# Recognition of a bacterial MPN domain protein by a helical minibinder

The target is a bacterial MPN domain-containing protein, possibly represented here by a single domain. Its partner is a designed minibinder of 64 residues. Every structure and binding change described here is a computational prediction rather than an experimental observation.

Target sequence: MVVEISKHALEGMKEHAERGYPDEVCGVMMGDGGVVSEFAECRNLNTERAHDRYELDPLSFNSADTAAREKNLNIVGIYHSHPDHPARPSETDRVRAWGGWGYLIMSIEKGSLKDSTLWYLNEETGQFERADFSVRD

Starting binder sequence: MKKREEMTAEERLRNGSASLNDLIELAKEYGLNFIEFMEVFAELIEEGKPYEEFEKMIEEYKAR

The predicted pose of the binder on its target:
């Protein structure tokens, strides 16, 4: 499970999410040993204004997976933004989640990061459970 | 032409518009763990094969 996110990765994901406002963005977190040290932006294929659904481009994902392997890292989770909504998973987020990944949700309110939360799908209950993480300089 | 949101996940796969989220859903339907499913999908993409080949590649993977 992710327990730390490097400042580099968090700032990069923040910049991506703020740049994409008011649209939802998404991407992948890359790490080893419970530490996220890198990230990659992915294209969100969803062009609709309904903000409870993102559609991560699998070509972006495959490119990110290749980049992670070159760095001896793995994709350990997904991040996406909630423009002007809380950093909490929607029902759509829950039913479309894979239990092997952490889901970082970033609330971007009026163009600025307000909150970041990390979630894991509990496969026994089918519910997201919030996980804590620290930021490492 | 249908809007993306009016298609099934299978229809989006066949026309090349499936998202990663669609692929998570489809892996269950094809009877593979999601990581295994993505390995076959990545091979399809890397080899430039048409999506019509995907079902065959899945069946070949399962036969190993």
């Amino acid at each position: 499970m992710v327990v730390e996110i490097s400042k580099h990765a968090l700032e990069g994901m923040k910049e991506h999410a703020e740049r994409g406002y008011p649209d939802e963005v998404c991407g992948v977190m890359m790490g080893d040993g419970g530490v996220v040290s890198e990230f990659a932006e992915c294209r969100n294929l969803n062009t609709e204004r309904a903000h409870d659904r993102y559609e991560l481009d699998p070509l972006s994902f495959n490119s990110a997976d290749t980049a992670a392997r070159e760095k001896n890292l793995n994709i350990v989770g997904i991040y996406h933004s909630h423009p002007d909504h809380p950093a909490r998973p929607s029902e759509t987020d829950r039913v479309r989640a894979w239990g092997g990944w952490g889901y970082l949700i970033m609330s971007i309110e009026k163009g600025s990061l307000k909150d970041s939360t990390l979630w894991y799908l509990n496969e026994e209950t089918g519910q997201f459970e919030r996980a804590d993480f620290s930021v490492r300089d | 032409m249908k809007k993306r949101e009016e298609m099934t996940a299978e229809e989006r796969l066949r026309n090349g518009s499936a998202s990663l989220n669609d692929l998570i859903e489809l892996a269950k339907e094809y009877g593979l763990n999601f990581i295994e499913f993505m390995e076959v999908f990545a091979e399809l993409i890397e080899e430039g094969k048409p999506y019509e080949e995907f079902e065959k590649m899945i069946e070949e993977y399962k036969a190993r």

The site on the target includes a loop stretch from L45 to E48, the loop residues E55 and L56, and a helical face bearing P58, L59, F61, N62, D65 and R69. It extends to V95 and R96 and the following loop, which holds W98 and W101. The starting binder meets this surface with its N-terminal region and helices 2 and 3. Each trial is compared with the parent sequence, the best design up to that point.

## Trial 1: E5G+F34Y+M38S

Within the binder, the E5G+F34Y+M38S change leaves predicted affinity about the same. Glycine at loop position 5 removes both a contact and a like-charge pairing with target E48. In helix 3, Y34 keeps target W98 but trades W101 for G100, while the short S38 gives up target F61. Binder K28 and F37 pick up contacts around W98, so gains and losses may cancel. The parent sequence stays.

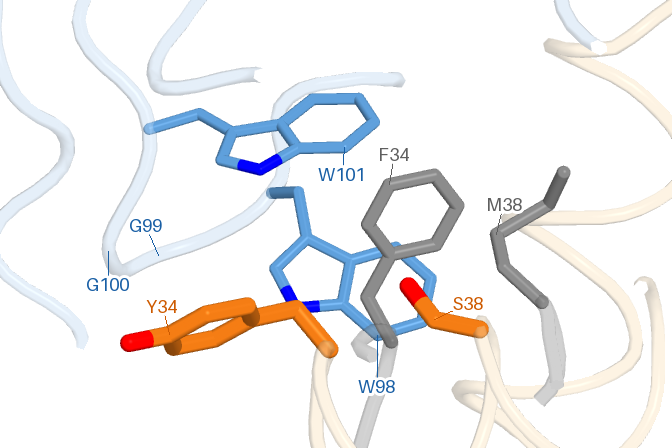
F34Y and M38S near target W98 and W101, with the old binder overlaid on the new pose; old side chains are gray, new ones orange and target residues blue. Only one of the repeated predictions is pictured each time, with dashes for its possible hydrogen bonds; some don't hold up in repeat predictions, and the text doesn't count them.

## Trial 2: S17E+I24F+A42R

In models of the complex, the S17E+I24F+A42R variant binds more favorably than the parent sequence. In helix 3, A42 only grazes target N62, whereas R42 forms a salt bridge with D65, albeit near the like charge of R69. In helix 2, the larger F24 adds target W101 to its W98 contact. E17, in a loop, makes no lasting contact. Charge pairing and aromatic packing could both contribute, and all three substitutions are carried forward.

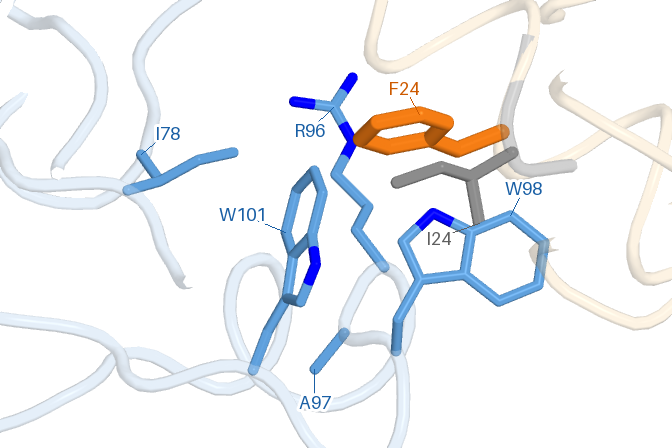
I24F beside target I78, W98 and W101.

## Trial 3: L20D

L20D is predicted to hurt binding severely, and no reliable complex emerges. L20, in helix 2, packs against target L56, P58 and F61 and forms a backbone-to-backbone hydrogen bond with L56. Aspartate would place a charge on this nonpolar patch, probably at a high cost in lost hydration.

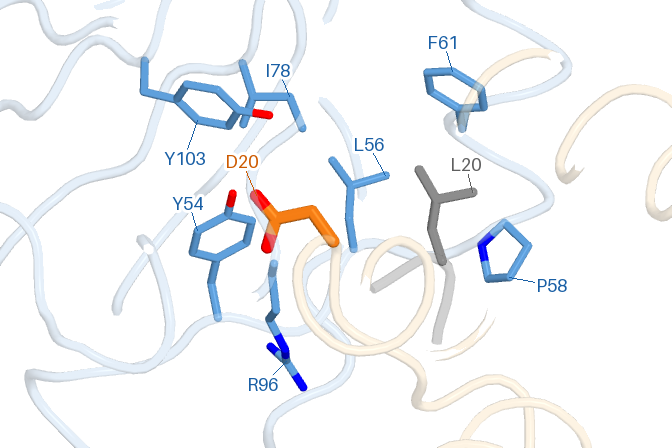
L20D near target L56, P58 and F61, overlaid on the parent pose.

## Trial 4: L20P+N21S+F24I

Modelled engagement of the target by the L20P+N21S+F24I variant falls sharply, leaving its placement uncertain. Proline lacks an amide hydrogen and could disrupt the backbone pairing of binder position 20 with target L56. Serine may be too short to copy the hydrogen bond from binder N21 to that same backbone. F24I merely restores the starting residue, making it a less obvious suspect.

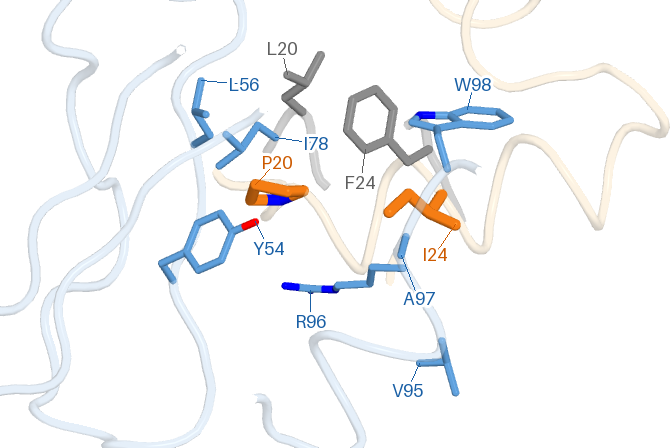
L20P and F24I near target L56 and W98, overlaid on the parent pose.

## Trial 5: E17M+F24I+K28L

The E17M+F24I+K28L variant is probably a much worse binder, with no convincing pose predicted. K28, in helix 2, lies against target W98 and hydrogen-bonds to the backbone of A97, a bond that a leucine side chain cannot make. F24I also removes a ring from target W98 and W101, while E17 has no steady contact to lose. The individual effects cannot be separated.

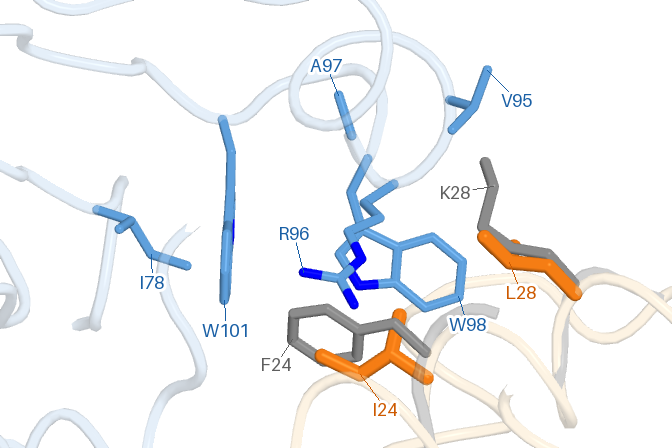
F24I and K28L near target A97, W98 and W101, overlaid on the parent pose.

## Trial 6: R4Y+N21R+F37K

The R4Y+N21R+F37K change greatly decreases predicted affinity, and the binder finds no dependable position. Y4 cannot keep the salt bridge from the binder's N-terminal loop to target E55. R21 would put a positive charge beside target R96, and K37 replaces a helix 3 ring that rests on target W98. Any of these could contribute.

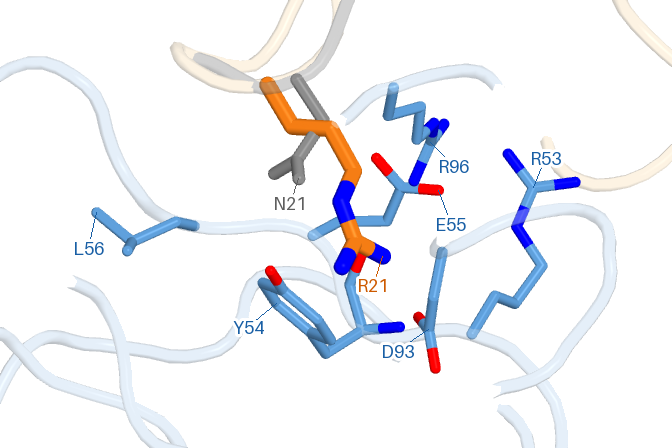
N21R near target E55, L56 and R96, overlaid on the parent pose.

## Trial 7: S19I

In the model, the S19I variant binds far less favorably than the parent sequence and has no well-defined pose. S19, in the loop just before helix 2, hydrogen-bonds to target E55. Isoleucine offers that carboxylate only hydrocarbon, suggesting that the hydroxyl matters.

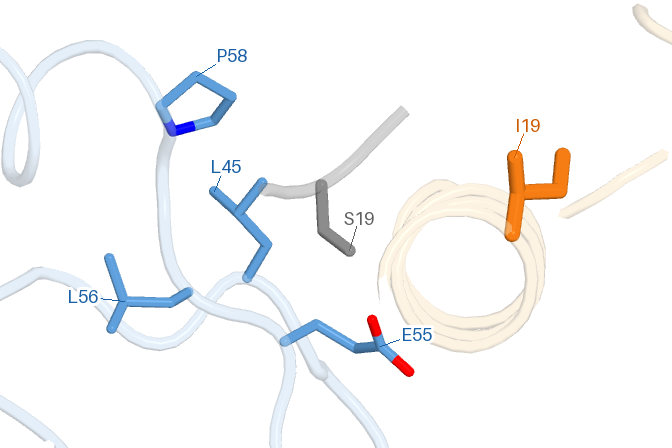
S19I near target L45 and E55, overlaid on the parent pose.

## Trial 8: L20P+F24I+F41L

L20P+F24I+F41L is expected to hurt binding badly, again without a trustworthy complex. Proline once more threatens the backbone bond to target L56. The other substitutions remove binder rings from target W98 and W101 (position 24) and from F61 and N62 (position 41, in helix 3). The result fits a need for leucine at binder position 20 but does not isolate it.

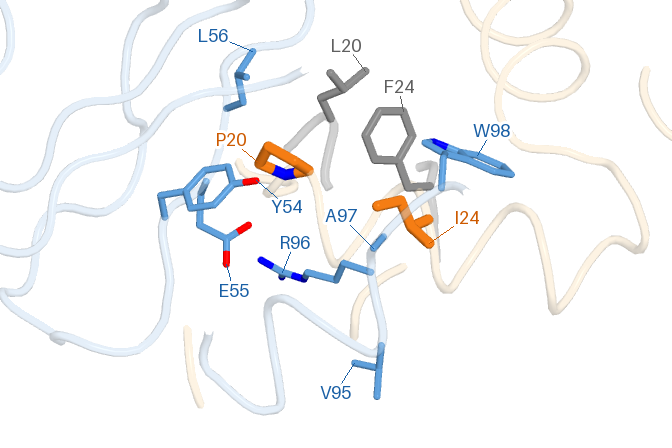
L20P and F24I near target L56, R96 and W98, overlaid on the parent pose.

## Trial 9: R4F

Predicted engagement of the target intensifies with R4F. The binder gives up its salt bridge to target E55, and the new ring packs against both E55 and L45. An exposed ion pair often contributes little because water competes for both charges, so covering nonpolar surface may be worth more. The gain also makes the lost salt bridge an unlikely sole cause of the result in trial 6. F4 joins the parent sequence.

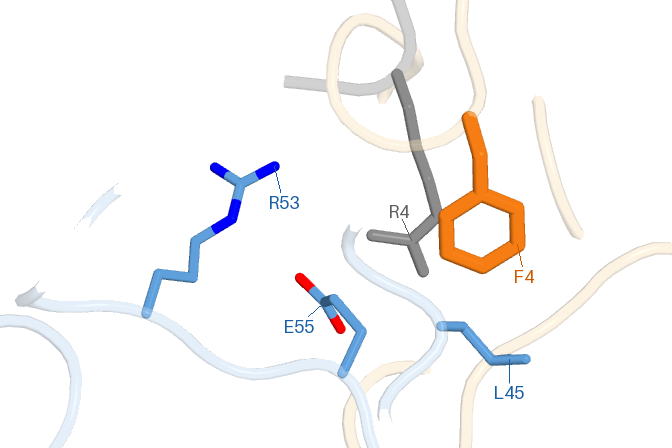
R4F beside target L45, R53 and E55.

## Trial 10: F34R

The F34R variant is predicted to be a better binder. F34, in helix 3, lies against target F61, W98 and W101. Arginine loses F61 but keeps both tryptophans, touches G100 and hydrogen-bonds to the backbone of G99. Its long side chain appears to suit this loop, resting on the rings while its polar tip reaches the main chain. R34 is carried forward.

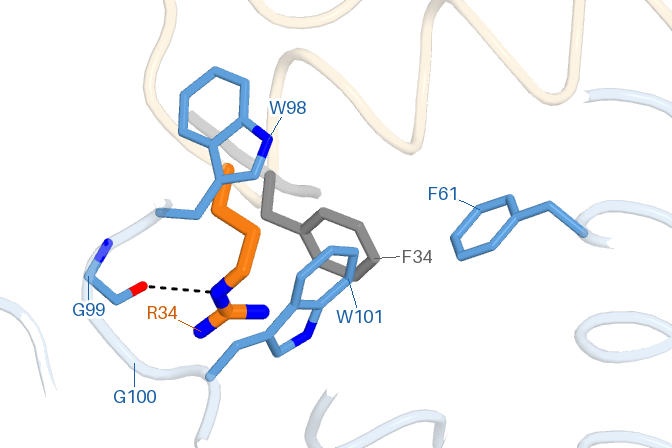
F34R among target F61, W98, G99 and W101.

## Trial 11: L32W

Within the binder, the L32W change sharply decreases computed affinity. Leucine and tryptophan at this loop position both make only glancing contact with target W98. Elsewhere, binder F4 loses target L45 and binder E5 loses its hydrogen bonds to T47, while binder D22 gains a salt bridge with R96. The local contacts do not explain so large a decline.

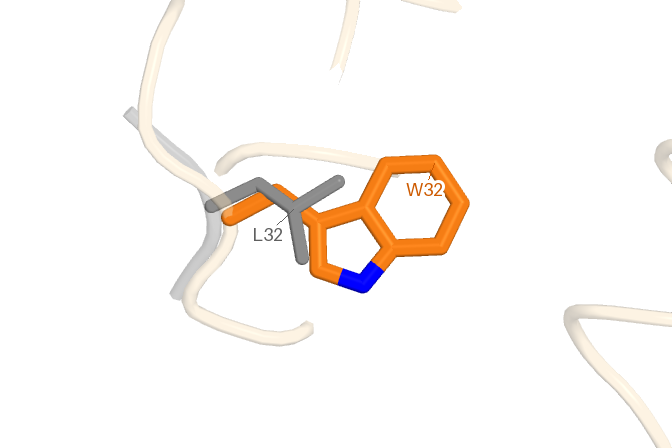
L32W, with no target residue close enough to be drawn.

## Trial 12: E5Q+K28M+M38Q

The modelled E5Q+K28M+M38Q variant binds less favorably than the parent sequence. Binder E5 hydrogen-bonds to target T47 and the backbone of E48, whereas Q5 only packs against E48. M28 touches target R96 and W98 but loses the hydrogen bond to A97. The polar Q38 only brushes target F61 and W101, where methionine packs. Several small losses plausibly add up.

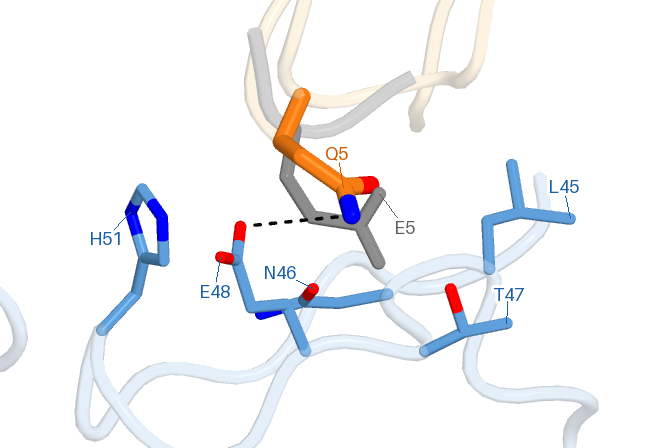
E5Q beside target N46, T47 and E48.

## Trial 13: M1K+S19T+F24A

M1K+S19T+F24A is predicted to help binding. T19 keeps the hydrogen bond to target E55 and adds packing against L45, presumably through its extra methyl group. A24 retains only W98, giving up target I78 and W101, so a large ring is evidently dispensable here. Position 1 makes no steady contact before or after. Meanwhile, binder L23 and I45 regain target P58 and L59, and K28 bonds to the backbone of R96, suggesting a small resettling. No single substitution can take the credit, and all three enter the parent sequence.

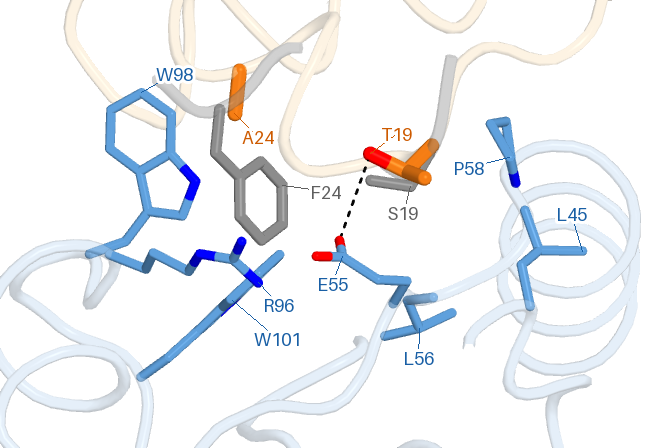
S19T and F24A near target L45, E55 and W98.

## Trial 14: R34L

Computed engagement of the target wanes drastically with R34L, and no credible pose remains. Leucine is nonpolar enough for target W98 and W101, but it is shorter than arginine and its side chain cannot hydrogen-bond to G99. Hydrophobicity alone seems insufficient here.

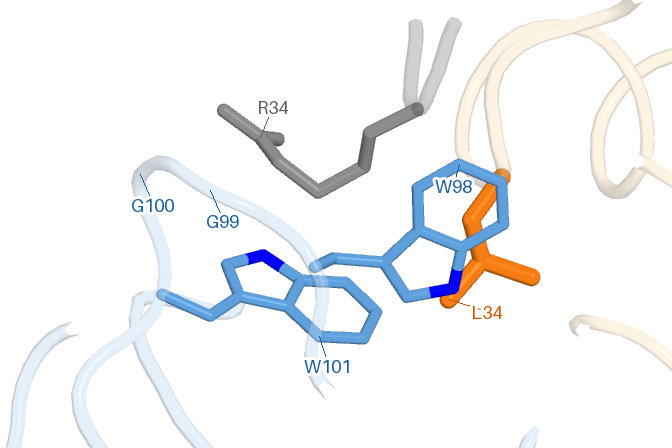
R34L near target W98, G99 and W101, overlaid on the parent pose.

## Trial 15: R34F

The R34F variant is expected to be a much worse binder. The restored ring packs against target W98 and W101, but the bond to G99 disappears. Binder M38 also loses target W101, and binder E46 loses a salt bridge with R69. This reversal supports the value of arginine's polar tip.

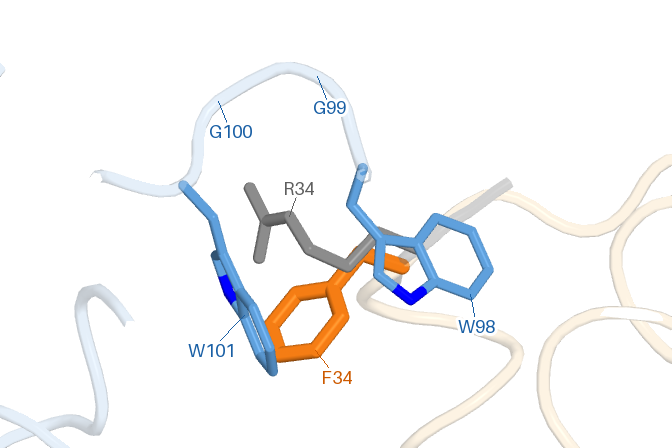
R34F beside target W98, G99 and W101.

## Trial 16: R34Q

The R34Q change decreases the binder's predicted affinity, though less than leucine or phenylalanine does. Glutamine keeps both target tryptophans and hydrogen-bonds to W101 instead of the G99 backbone. A polar tip thus seems to recover part of the benefit, with arginine's reach or charge perhaps supplying the rest. The parent sequence keeps R34.

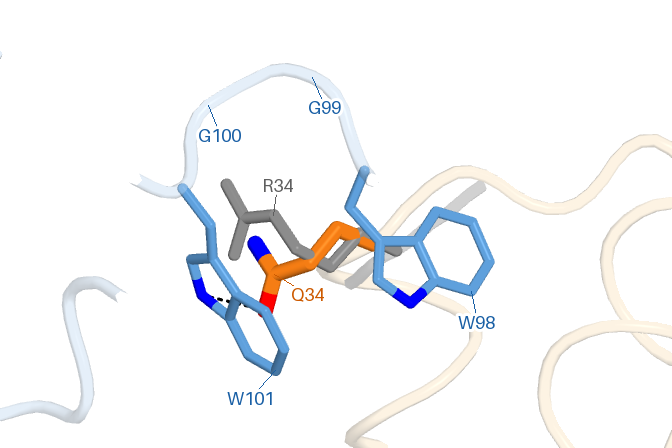
R34Q beside target W98, G99 and W101.

## Trial 17: L23E+A24R+N33K

In the model, the L23E+A24R+N33K variant binds far less favorably than the parent sequence, with no settled placement. In helix 2, E23 would bring a charge to the nonpolar target P58, and R24 would add bulk and positive charge near W98 and R96. N33, in a loop, scarcely meets target W98. The helix 2 substitutions are likelier causes, though neither is tested alone.

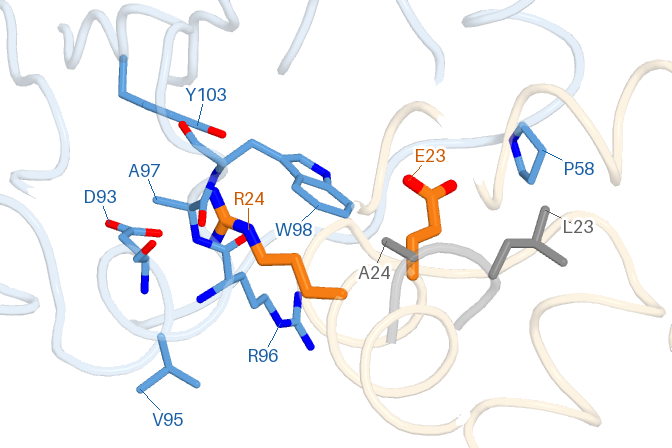
A24R and L23E near target P58, R96 and W98, overlaid on the parent pose.

## Trial 18: F37V

F37V is predicted to hurt binding greatly. Valine still touches target W98, but binder K28 loses its bond to the R96 backbone, and binder M38 and F41 lose target W101 and F61, respectively. The large ring may support the surrounding side chains, and a β-branched valine is also less suited to a helix. F37 stays.

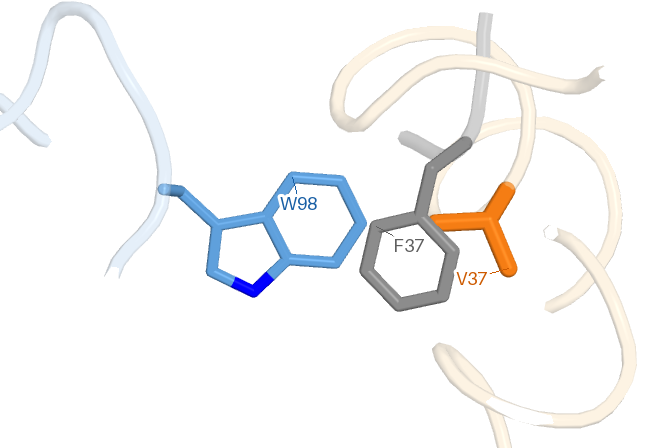
F37V beside target W98.

## The resulting design

The best design comes from trial 13 and carries M1K+R4F+S17E+S19T+I24A+F34R+A42R relative to the start. It is predicted to bind far better than the starting binder, with a confidently modelled interface.

Final binder sequence: KKKFEEMTAEERLRNGEATLNDLAELAKEYGLNRIEFMEVFRELIEEGKPYEEFEKMIEEYKAR

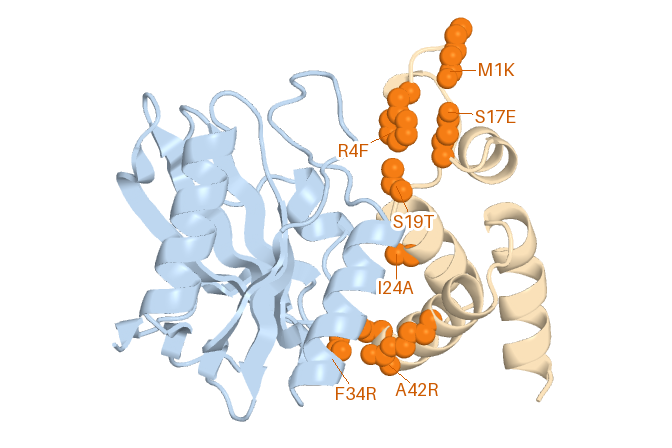
The whole final complex, with the target pale blue, the binder pale orange and side chains that differ from the start as orange spheres.

## What this target wants from a binder

The predictions favor a nonpolar core with well-placed hydrogen bonds. Binder L20 covers target L56 and F61 and pairs with the L56 backbone, while L23, M38, F41 and I45 extend the packing across the target's helical face. Beside it, position 19 favors a small hydroxyl-bearing residue for target E55, and position 4 favors phenylalanine over arginine.

At the target's tryptophan loop, the models favor a large ring at binder position 37 and arginine at 34, which lies against W98 and W101 while bonding to the G99 backbone. Binder K28 similarly combines packing with a backbone bond, and R42 pairs with target D65, although neither is tested alone. Position 24 can be as small as alanine.

The single substitutions argue against aspartate at binder position 20, isoleucine at 19, tryptophan at 32, valine at 37 and purely nonpolar side chains at 34. Proline at 20 and charges at 23, 24 or 37 also look unfavorable in the predictions, but that evidence comes only from combinations.